Edits to a nanobody against a RelE/StbE family toxin

The nanobody covers a surface of β-strands and adjoining loops on an addiction module toxin of the RelE/StbE family, from the Terrabacteria group. There, aliphatic and aromatic side chains form a hydrophobic patch, bordered by acidic residues and a few basic ones. All structures and binding outcomes described here are computational predictions, not measurements.

Target sequence: MDYKIEFSKKAKKQFKSLPKLFQERLAPQINALASNPRPRGSIQLSGVEEDVYRIRVGDYRIVYEIYDKILLVWIIEMGHRREVYRKK

Starting nanobody: QVQLQESGGGLVQAGGSLRLSCAASGRTDSIRMMAWFRQTPGKEREFVAAIIRYAESTLYADSVKGRLTISRGNAKNTVSLQMNVLKPDDTAVYYCAAETWEEPNTIGYWGQGTQVTVSS

A model of the two together, with the target as the first chain:
Amino acid sequence: MDYKIEFSKKAKKQFKSLPKLFQERLAPQINALASNPRPRGSIQLSGVEEDVYRIRVGDYRIVYEIYDKILLVWIIEMGHRREVYRKK
Amino acid sequence: QVQLQESGGGLVQAGGSLRLSCAASGRTDSIRMMAWFRQTPGKEREFVAAIIRYAESTLYADSVKGRLTISRGNAKNTVSLQMNVLKPDDTAVYYCAAETWEEPNTIGYWGQGTQVTVSS
Repeated sequence: MDYKIEFSKKAKKQFKSLPKLFQERLAPQINALASNPRPRGSIQLSGVEEDVYRIRVGDYRIVYEIYDKILLVWIIEMGHRREVYRKK
Repeated sequence: QVQLQESGGGLVQAGGSLRLSCAASGRTDSIRMMAWFRQTPGKEREFVAAIIRYAESTLYADSVKGRLTISRGNAKNTVSLQMNVLKPDDTAVYYCAAETWEEPNTIGYWGQGTQVTVSS
């Protein structure tokens, strides 16, 4: 049973701003979250009240939420290392 | 605490339409997702459609794509389910559901359900 992948407005803009080579590197890793939203190496961010996860692809990280009961992965944002996850 | 109230169920002939509504009250700013589930006797509740409050993204079960549309209602904290081209297989009790930021990945709030009956 596969999760659907949806992007926030911010994440869509961030992805489209990447050079195509990086889009081609990131897309397969994002799409793999559909079959395994908590892959080995994913991290649930500590100290955050919300259920937020992070994966790394090279020097980039992708921050997302998981909605298990509706099978949805919601991509919050992505960025180069040293980017700070938006706190809420 | 969040309270959910469904409305709009009823009896309709196959091919017809109904519009369900769900109004949320209480601590509605804590809601991260609202959804519709349905249940037939002897079966578990099955997912139908969802809307993510914050980002206005929508999601549908494959069995209802193209026929059912979830949207925000006119009133704040209301969602609607427009149901078109109804089939006898759509007969079920439809429940509104919500998840909150405090208890993610657990549907903590359910409405009482509204019956939809589709006759041939």

Numbering is sequential along each chain and follows no antibody scheme. The target's patch comprises Tyr67, Ile70, Leu72 and Trp74, and the starting nanobody meets it with CDR1, CDR2 and framework residue Phe47. CDR3 lies against target Glu50, Asp51, Glu65, Asp68 and Lys69. Every edit is to the nanobody, and each trial is built on and compared with the current lead, initially the starting design.

1. Arg32→Ser in CDR1 and Asn105→Tyr in CDR3 have a strongly negative predicted effect. In the current lead, Arg32 lies against target Tyr67 and hydrogen-bonds to the Ile66 backbone, while Asn105 bonds to target Asp51 and the backbone of Ile66 and Asp68. The variant cannot be placed reliably, but serine is probably too short, and tyrosine too bulky, to preserve these bonds.

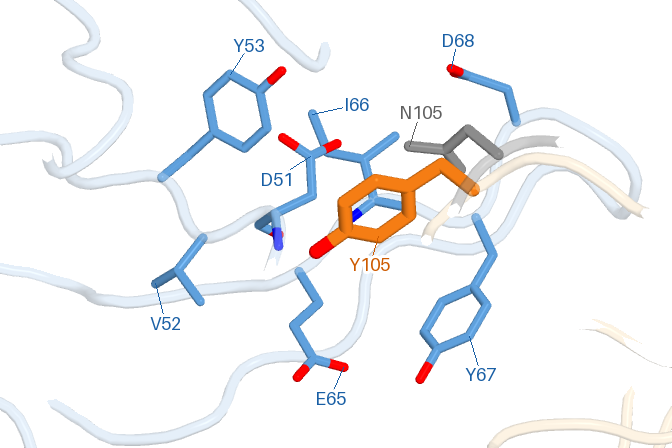
Asn105→Tyr, with the variant laid onto the earlier pose near target Asp51, Ile66 and Asp68 (old side chain gray, new one orange, target residues blue). Here and below, any dashes link polar atoms that lie close in one sampled model; the description keeps to bonds found in a majority of the models.

2. Ile52→Leu in CDR2, together with Asn105→Gly, is predicted to be very harmful. Ile52 originally rests on target Tyr67, Leu72 and Trp74, and the new contacts are unknown because no dependable pose emerges. Leucine stays hydrophobic whereas glycine discards a hydrogen-bonding amide, making position 105 the likelier cause.

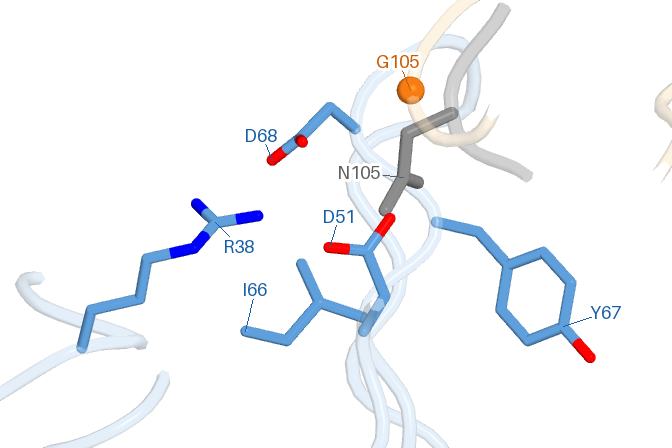
Asn105→Gly beside target Asp51, Ile66, Tyr67 and Asp68.

3. For Ala55→Leu in CDR2 and Glu99→Trp in CDR3, the predicted effect is strongly negative. Ala55 has no consistent contact with the target, and Glu99 only grazes target Tyr67 and Lys69. Added bulk could disturb the loops, but the variant's placement is uncertain and the contacts do not explain the result.

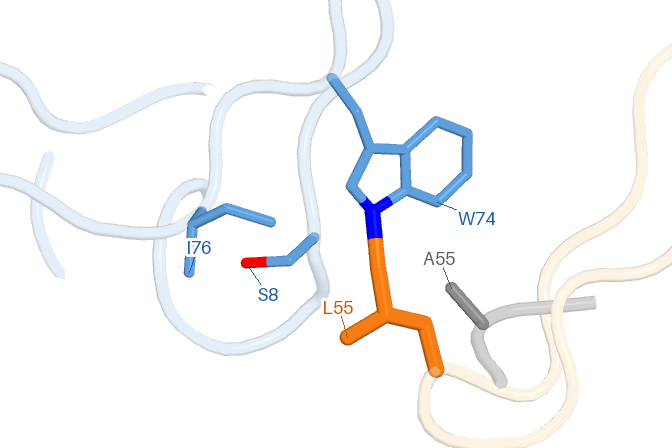
Ala55→Leu with target Ser8, Trp74 and Ile76.

4. Ala55→Ser and Leu59→Ile, both in CDR2, are predicted to be harmful. Leu59 fits against target Lys4, Ile70 and Leu72, where isoleucine, which branches closer to the backbone, may sit less well. The variant has no trustworthy pose, and a cost from the polar serine cannot be excluded.

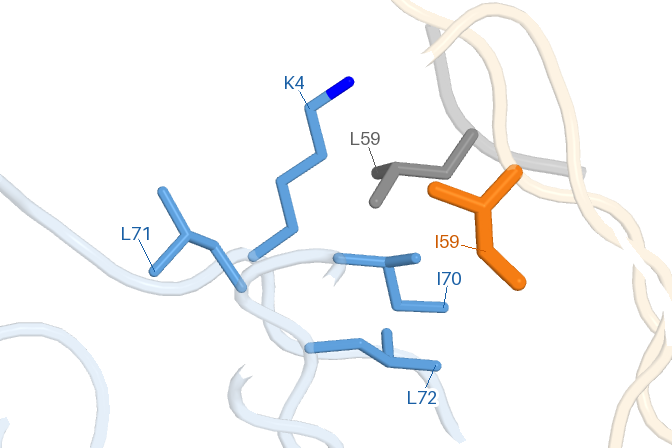
Leu59→Ile among target Lys4, Ile70, Leu71 and Leu72.

5. Asp29→Ser in CDR1 and Ser57→Phe in CDR2 have a strongly positive predicted effect. Ser57 touches only target Trp74, whereas Phe57 also reaches target Glu6 and Leu72. Position 29 has no stable contact in either form. Fuller coverage of the patch is the natural explanation, although removing a negative charge near an acidic target may contribute. This variant becomes the current lead.

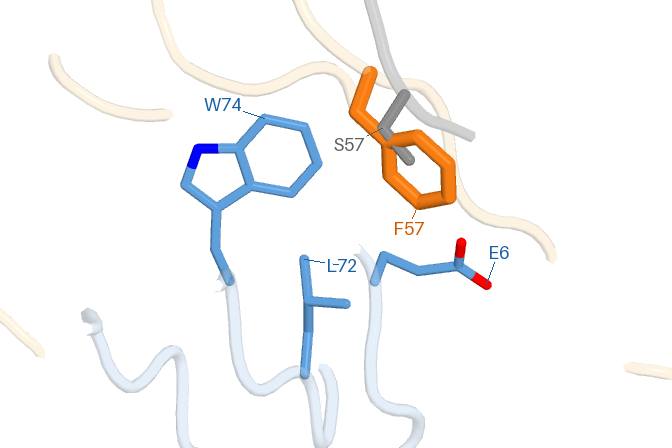
Ser57→Phe with target Glu6, Leu72 and Trp74.

6. With Ile52→Leu and the CDR3 edit Ile107→Leu, the predicted effect is negative. Both positions keep their target partners: Tyr67, Leu72 and Trp74 for Leu52, and Lys69 for Leu107. Nanobody Ala55 gains contact with target Trp74, but target Glu65 loses its salt bridge to nanobody Arg53 and its packing against nanobody Trp101. The cost may lie in these indirect shifts.

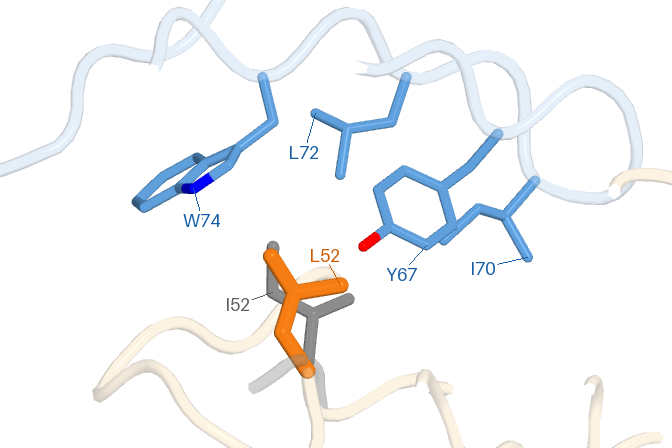
Ile52→Leu facing target Tyr67, Ile70, Leu72 and Trp74.

7. Arg32→Lys and Phe57→Tyr are predicted to be very harmful. Lys32 stays against target Tyr67 and forms a salt bridge with Asp51, but lacks arginine's bond to the Ile66 backbone. Tyr57 retains the ring's packing and adds a hydrogen bond to target Glu6. Meanwhile, nanobody Asn105 loses its bonds to the target backbone at Ile66 and Asp68. The new side-chain interactions apparently do not compensate for the lost backbone bonds.

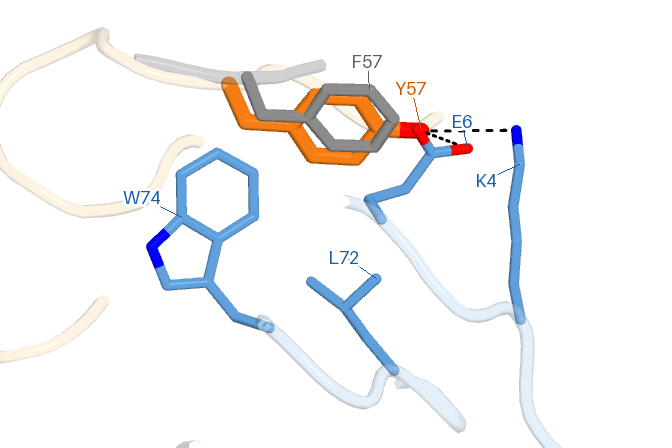
Phe57→Tyr near target Lys4, Glu6, Leu72 and Trp74.

8. Combining Leu59→Arg with Glu99→Asp gives a strongly negative predicted effect. Arg59 keeps contact with target Lys4 and Ile70, reaches Leu72 and bonds to the backbone of Ile70 and Leu71. The shorter Asp99 loses its light touch on the target, and the salt bridge from nanobody Arg53 to target Glu65 gives way to a hydrogen bond from nanobody Tyr54. Partly burying a charge beside the patch may cost more than the new bonds return.

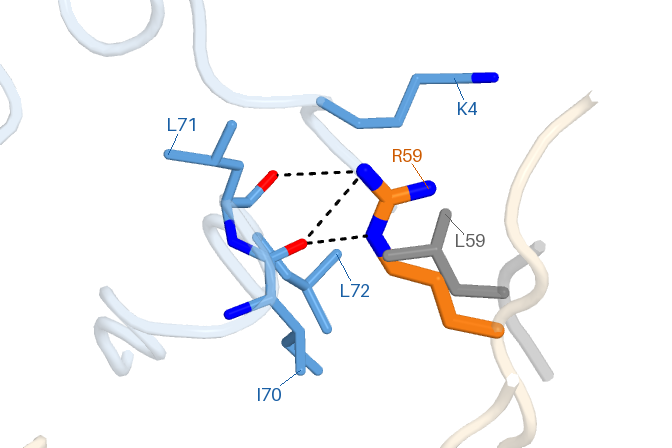
Leu59→Arg with target Lys4, Ile70, Leu71 and Leu72.

9. Ile52→Leu and Glu56→Gly, both in CDR2, are predicted to be helpful. Leu52 keeps the same patch contacts, and Gly56 gives up a marginal contact with target Trp74. Nanobody Ala55 now meets that tryptophan, and nanobody Trp101 reaches target Glu49, although the Arg53 salt bridge and the bond from Asn105 to target Ile66 disappear. Since Leu52 also appears in trial 6, the difference may come from glycine relaxing the loop or removing a negative charge. Both edits pass into the current lead.

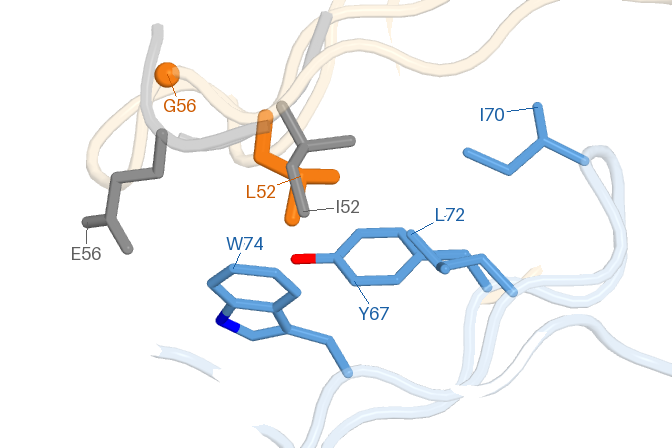
Ile52→Leu and Glu56→Gly with target Tyr67, Ile70, Leu72 and Trp74.

10. The predicted effect of Leu59→Trp with the CDR3 edit Trp101→Lys is strongly negative. Trp59 adds contacts with target Glu6 and Leu72 and a bond to the Ile70 backbone. Trp101 spans target Glu49, Glu50 and Glu65, but Lys101 reaches only Glu49. A complementary charge may be a poor substitute for a broad ring, or position 59 may be overcrowded.

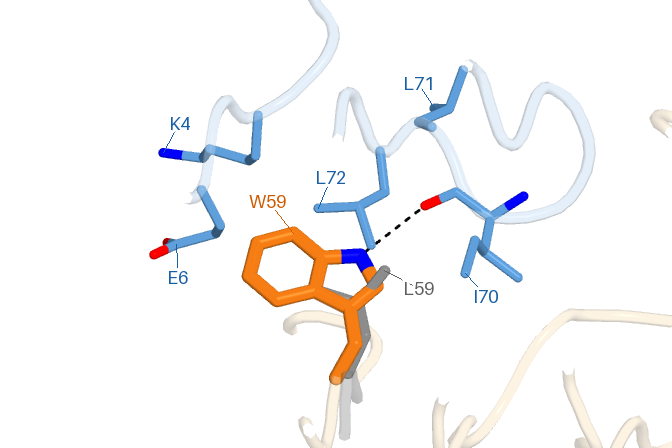
Leu59→Trp beside target Lys4, Glu6, Ile70 and Leu72.

11. Phe57→Tyr paired with Asn105→Asp is predicted to be very harmful. Tyr57 again keeps its packing and bonds to target Glu6. Asp105 loses asparagine's hold on target Asp68, and neighbouring nanobody Pro104 leaves target Asp51. Aspartate lacks the amide's hydrogen-bond donor and brings negative charge to an acidic site, which plausibly displaces CDR3.

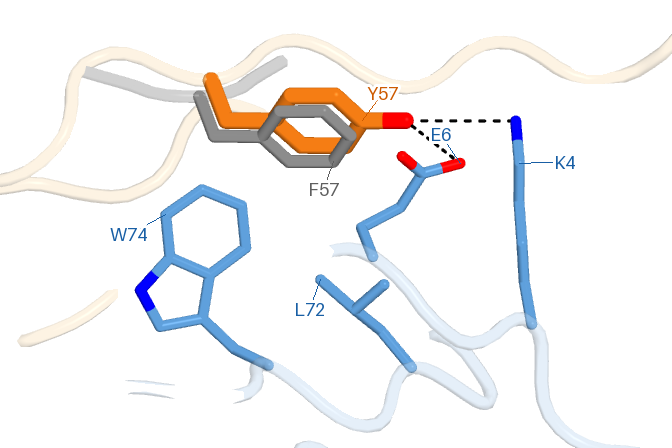
Phe57→Tyr alongside target Glu6, Leu72 and Trp74.

12. Met33→Ala in CDR1 and Thr106→Ser in CDR3 have a strongly negative predicted effect. Met33 bridges target Tyr67 and Ile70, while alanine reaches only Tyr67. Position 106 brushes target Lys69 either way. Nanobody Phe57 and Leu59 also lose contact with target Leu72 and Ile70, respectively. This suggests a looser hydrophobic interface, for which new bonds from nanobody Glu99 to the target backbone do not compensate.

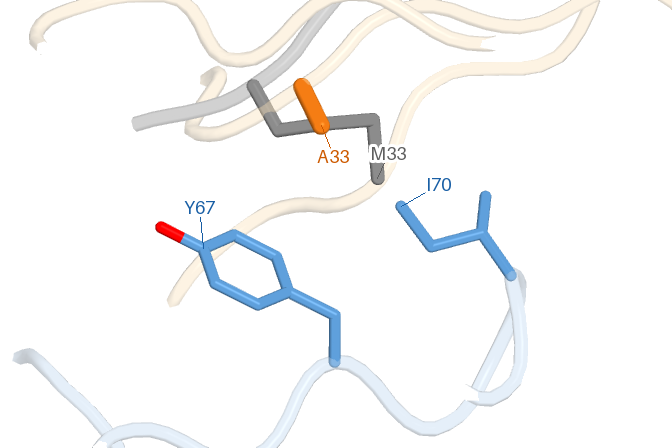
Met33→Ala opposite target Tyr67 and Ile70.

13. Ser29→Lys and Asn105→Pro are predicted to be highly harmful. Ser29 skims target Glu49, but Lys29 finds no lasting partner. Pro105 loses the bond to the target's Asp68 backbone, and nanobody Pro104 and Ile107 separate from target Asp51 and Lys69. Proline cannot donate a hydrogen bond and restricts the backbone, so it may reshape this stretch of CDR3.

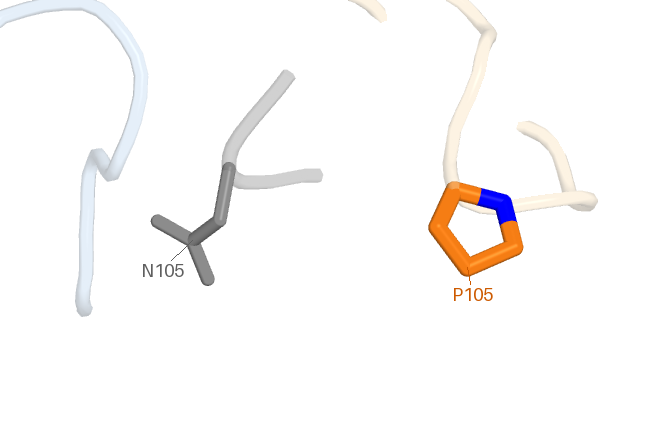
Asn105→Pro, with the old nanobody laid onto the new pose and no target residue near enough to draw.

14. For Ala50→Val in CDR2 with Asn105→Val, the predicted effect is strongly negative. Val50 still touches target Ile70, but nanobody Met33 and Leu59 no longer do, perhaps because the larger side chain holds them away. Val105 has no polar side-chain group to bond with the target's Asp68 backbone and merely grazes Asp51. Either edit could account for the loss.

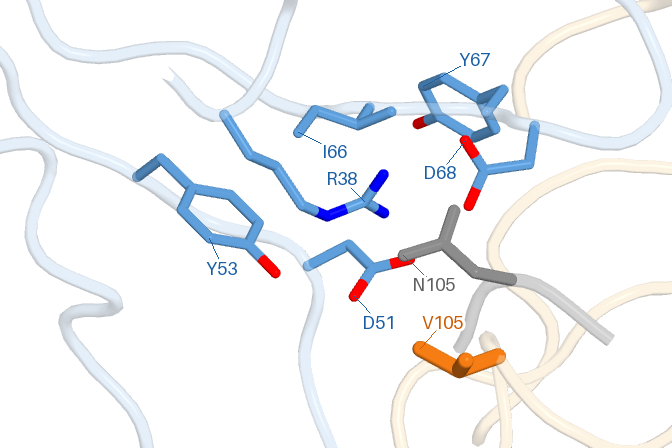
Asn105→Val near target Asp51, Ile66, Tyr67 and Asp68.

15. Phe57→Lys and Trp101→His are predicted to be very harmful. Lys57 forms a salt bridge with target Glu6 and remains on Trp74, but loses Leu72. The smaller His101 leaves target Glu65 and has only glancing contact with Glu49 and Glu50. Aromatic coverage seems to be worth more here than an added ion pair.

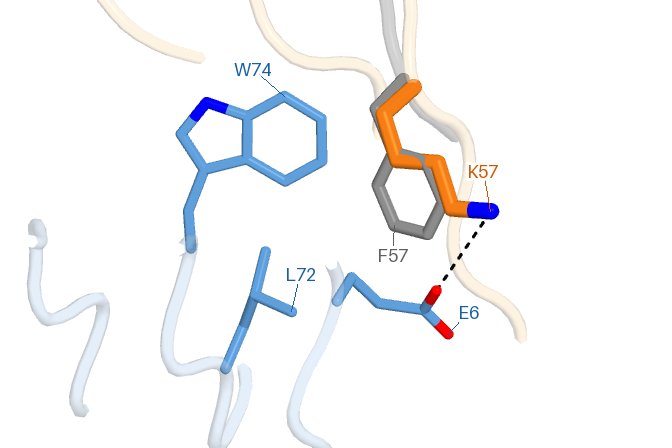
Phe57→Lys with target Glu6, Leu72 and Trp74.

16. Tyr54→Arg in CDR2 and Ile107→Leu have a positive predicted effect. Tyr54 has no regular partner, whereas Arg54 bonds to the backbone of target Glu49. Leu107 keeps the contact with target Lys69. Nanobody Trp101 also reaches target Asp51, and Asn105 regains its bond to the target's Ile66 backbone. A long, positively charged donor plausibly suits this acidic edge, though the leucine may share the credit. The variant becomes the current lead.

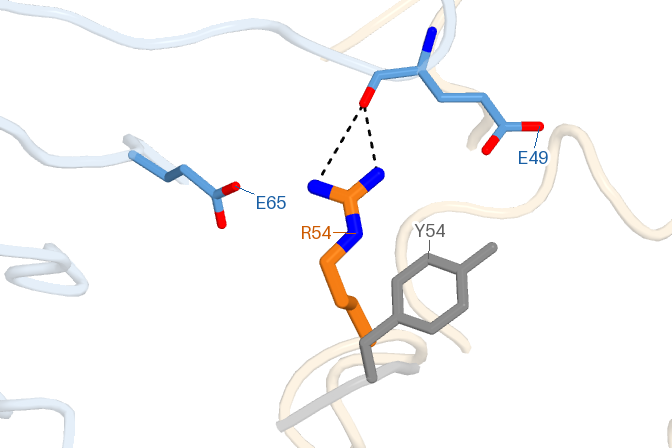
Tyr54→Arg with target Glu49 and Glu65.

17. Met33→Leu together with Asn105→Lys is predicted to be highly harmful. Leu33 preserves contact with target Tyr67 and Ile70. Lys105 lies against target Asp51 but makes none of asparagine's backbone bonds. Nanobody Arg32 loses a salt bridge to that aspartate, and Arg54 loses its bond to target Glu49. Despite its complementary charge, lysine appears to disrupt the polar network.

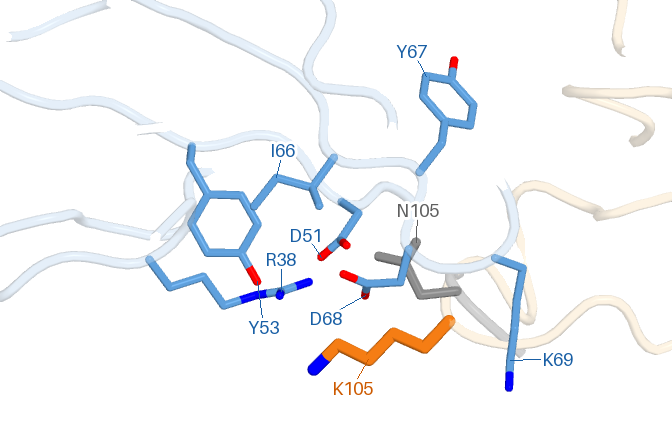
Asn105→Lys among target Asp51, Ile66, Asp68 and Lys69.

18. With Leu52→Thr and Thr106→Ser, the predicted effect is strongly negative. Thr52 retains target Tyr67 but no longer reaches Leu72 or Trp74, while position 106 keeps its faint contact with target Lys69. The smaller, more polar threonine probably leaves part of the patch uncovered, although a cost from Ser106, also present in trial 12, remains possible.

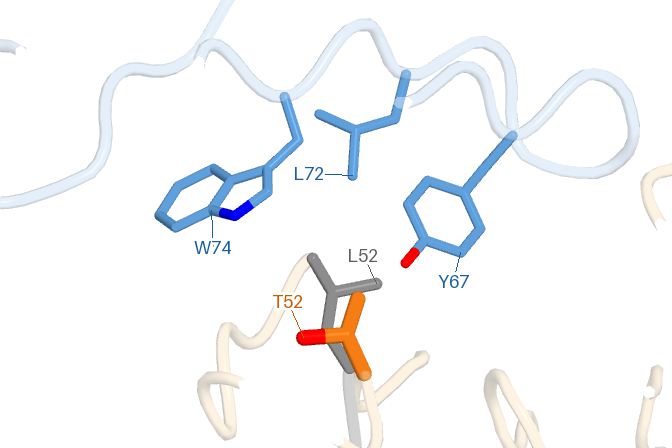
Leu52→Thr facing target Tyr67, Leu72 and Trp74.

The best design overall comes from trial 16 and is predicted to bind much better than the starting nanobody. It carries Asp29→Ser, Ile52→Leu, Tyr54→Arg, Glu56→Gly, Ser57→Phe and Ile107→Leu, and its interface is modelled with confidence.

Final nanobody: QVQLQESGGGLVQAGGSLRLSCAASGRTSSIRMMAWFRQTPGKEREFVAAILRRAGFTLYADSVKGRLTISRGNAKNTVSLQMNVLKPDDTAVYYCAAETWEEPNTLGYWGQGTQVTVSS

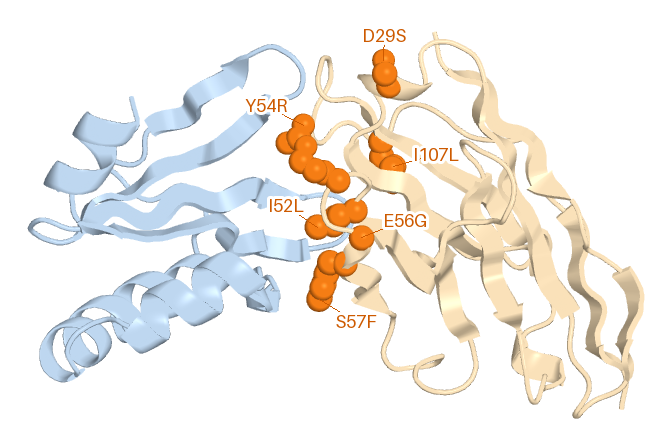
The whole final complex, with the target pale blue, the nanobody pale orange and the side chains that differ from the start as orange spheres.

Because every trial pairs edits, preferences at single positions are inferences. The predictions favor hydrophobic coverage of target Tyr67, Ile70, Leu72 and Trp74. On the nanobody, this comes from phenylalanine at 47 and 57, methionine at 33, medium-sized aliphatic side chains at 52 and 59, and small alanines at 50 and 55. Variants with smaller residues at 33 or 52, tyrosine or lysine at 57, or isoleucine, arginine or tryptophan at 59 all fare worse.

Along the acidic border, the predictions favor nanobody Arg32 and Asn105 bonding to the target backbone around Ile66 and Asp68, Arg54 reaching the backbone of target Glu49, a broad tryptophan at 101, and an aliphatic residue at 107 against target Lys69. Asn105 is the clearest residue to preserve, since every variant replacing it fares far worse. Removing acidic residues at nanobody positions 29 and 56 accompanies predicted gains, but the predictions disfavor adding charge at the expense of aromatic packing or backbone hydrogen bonds.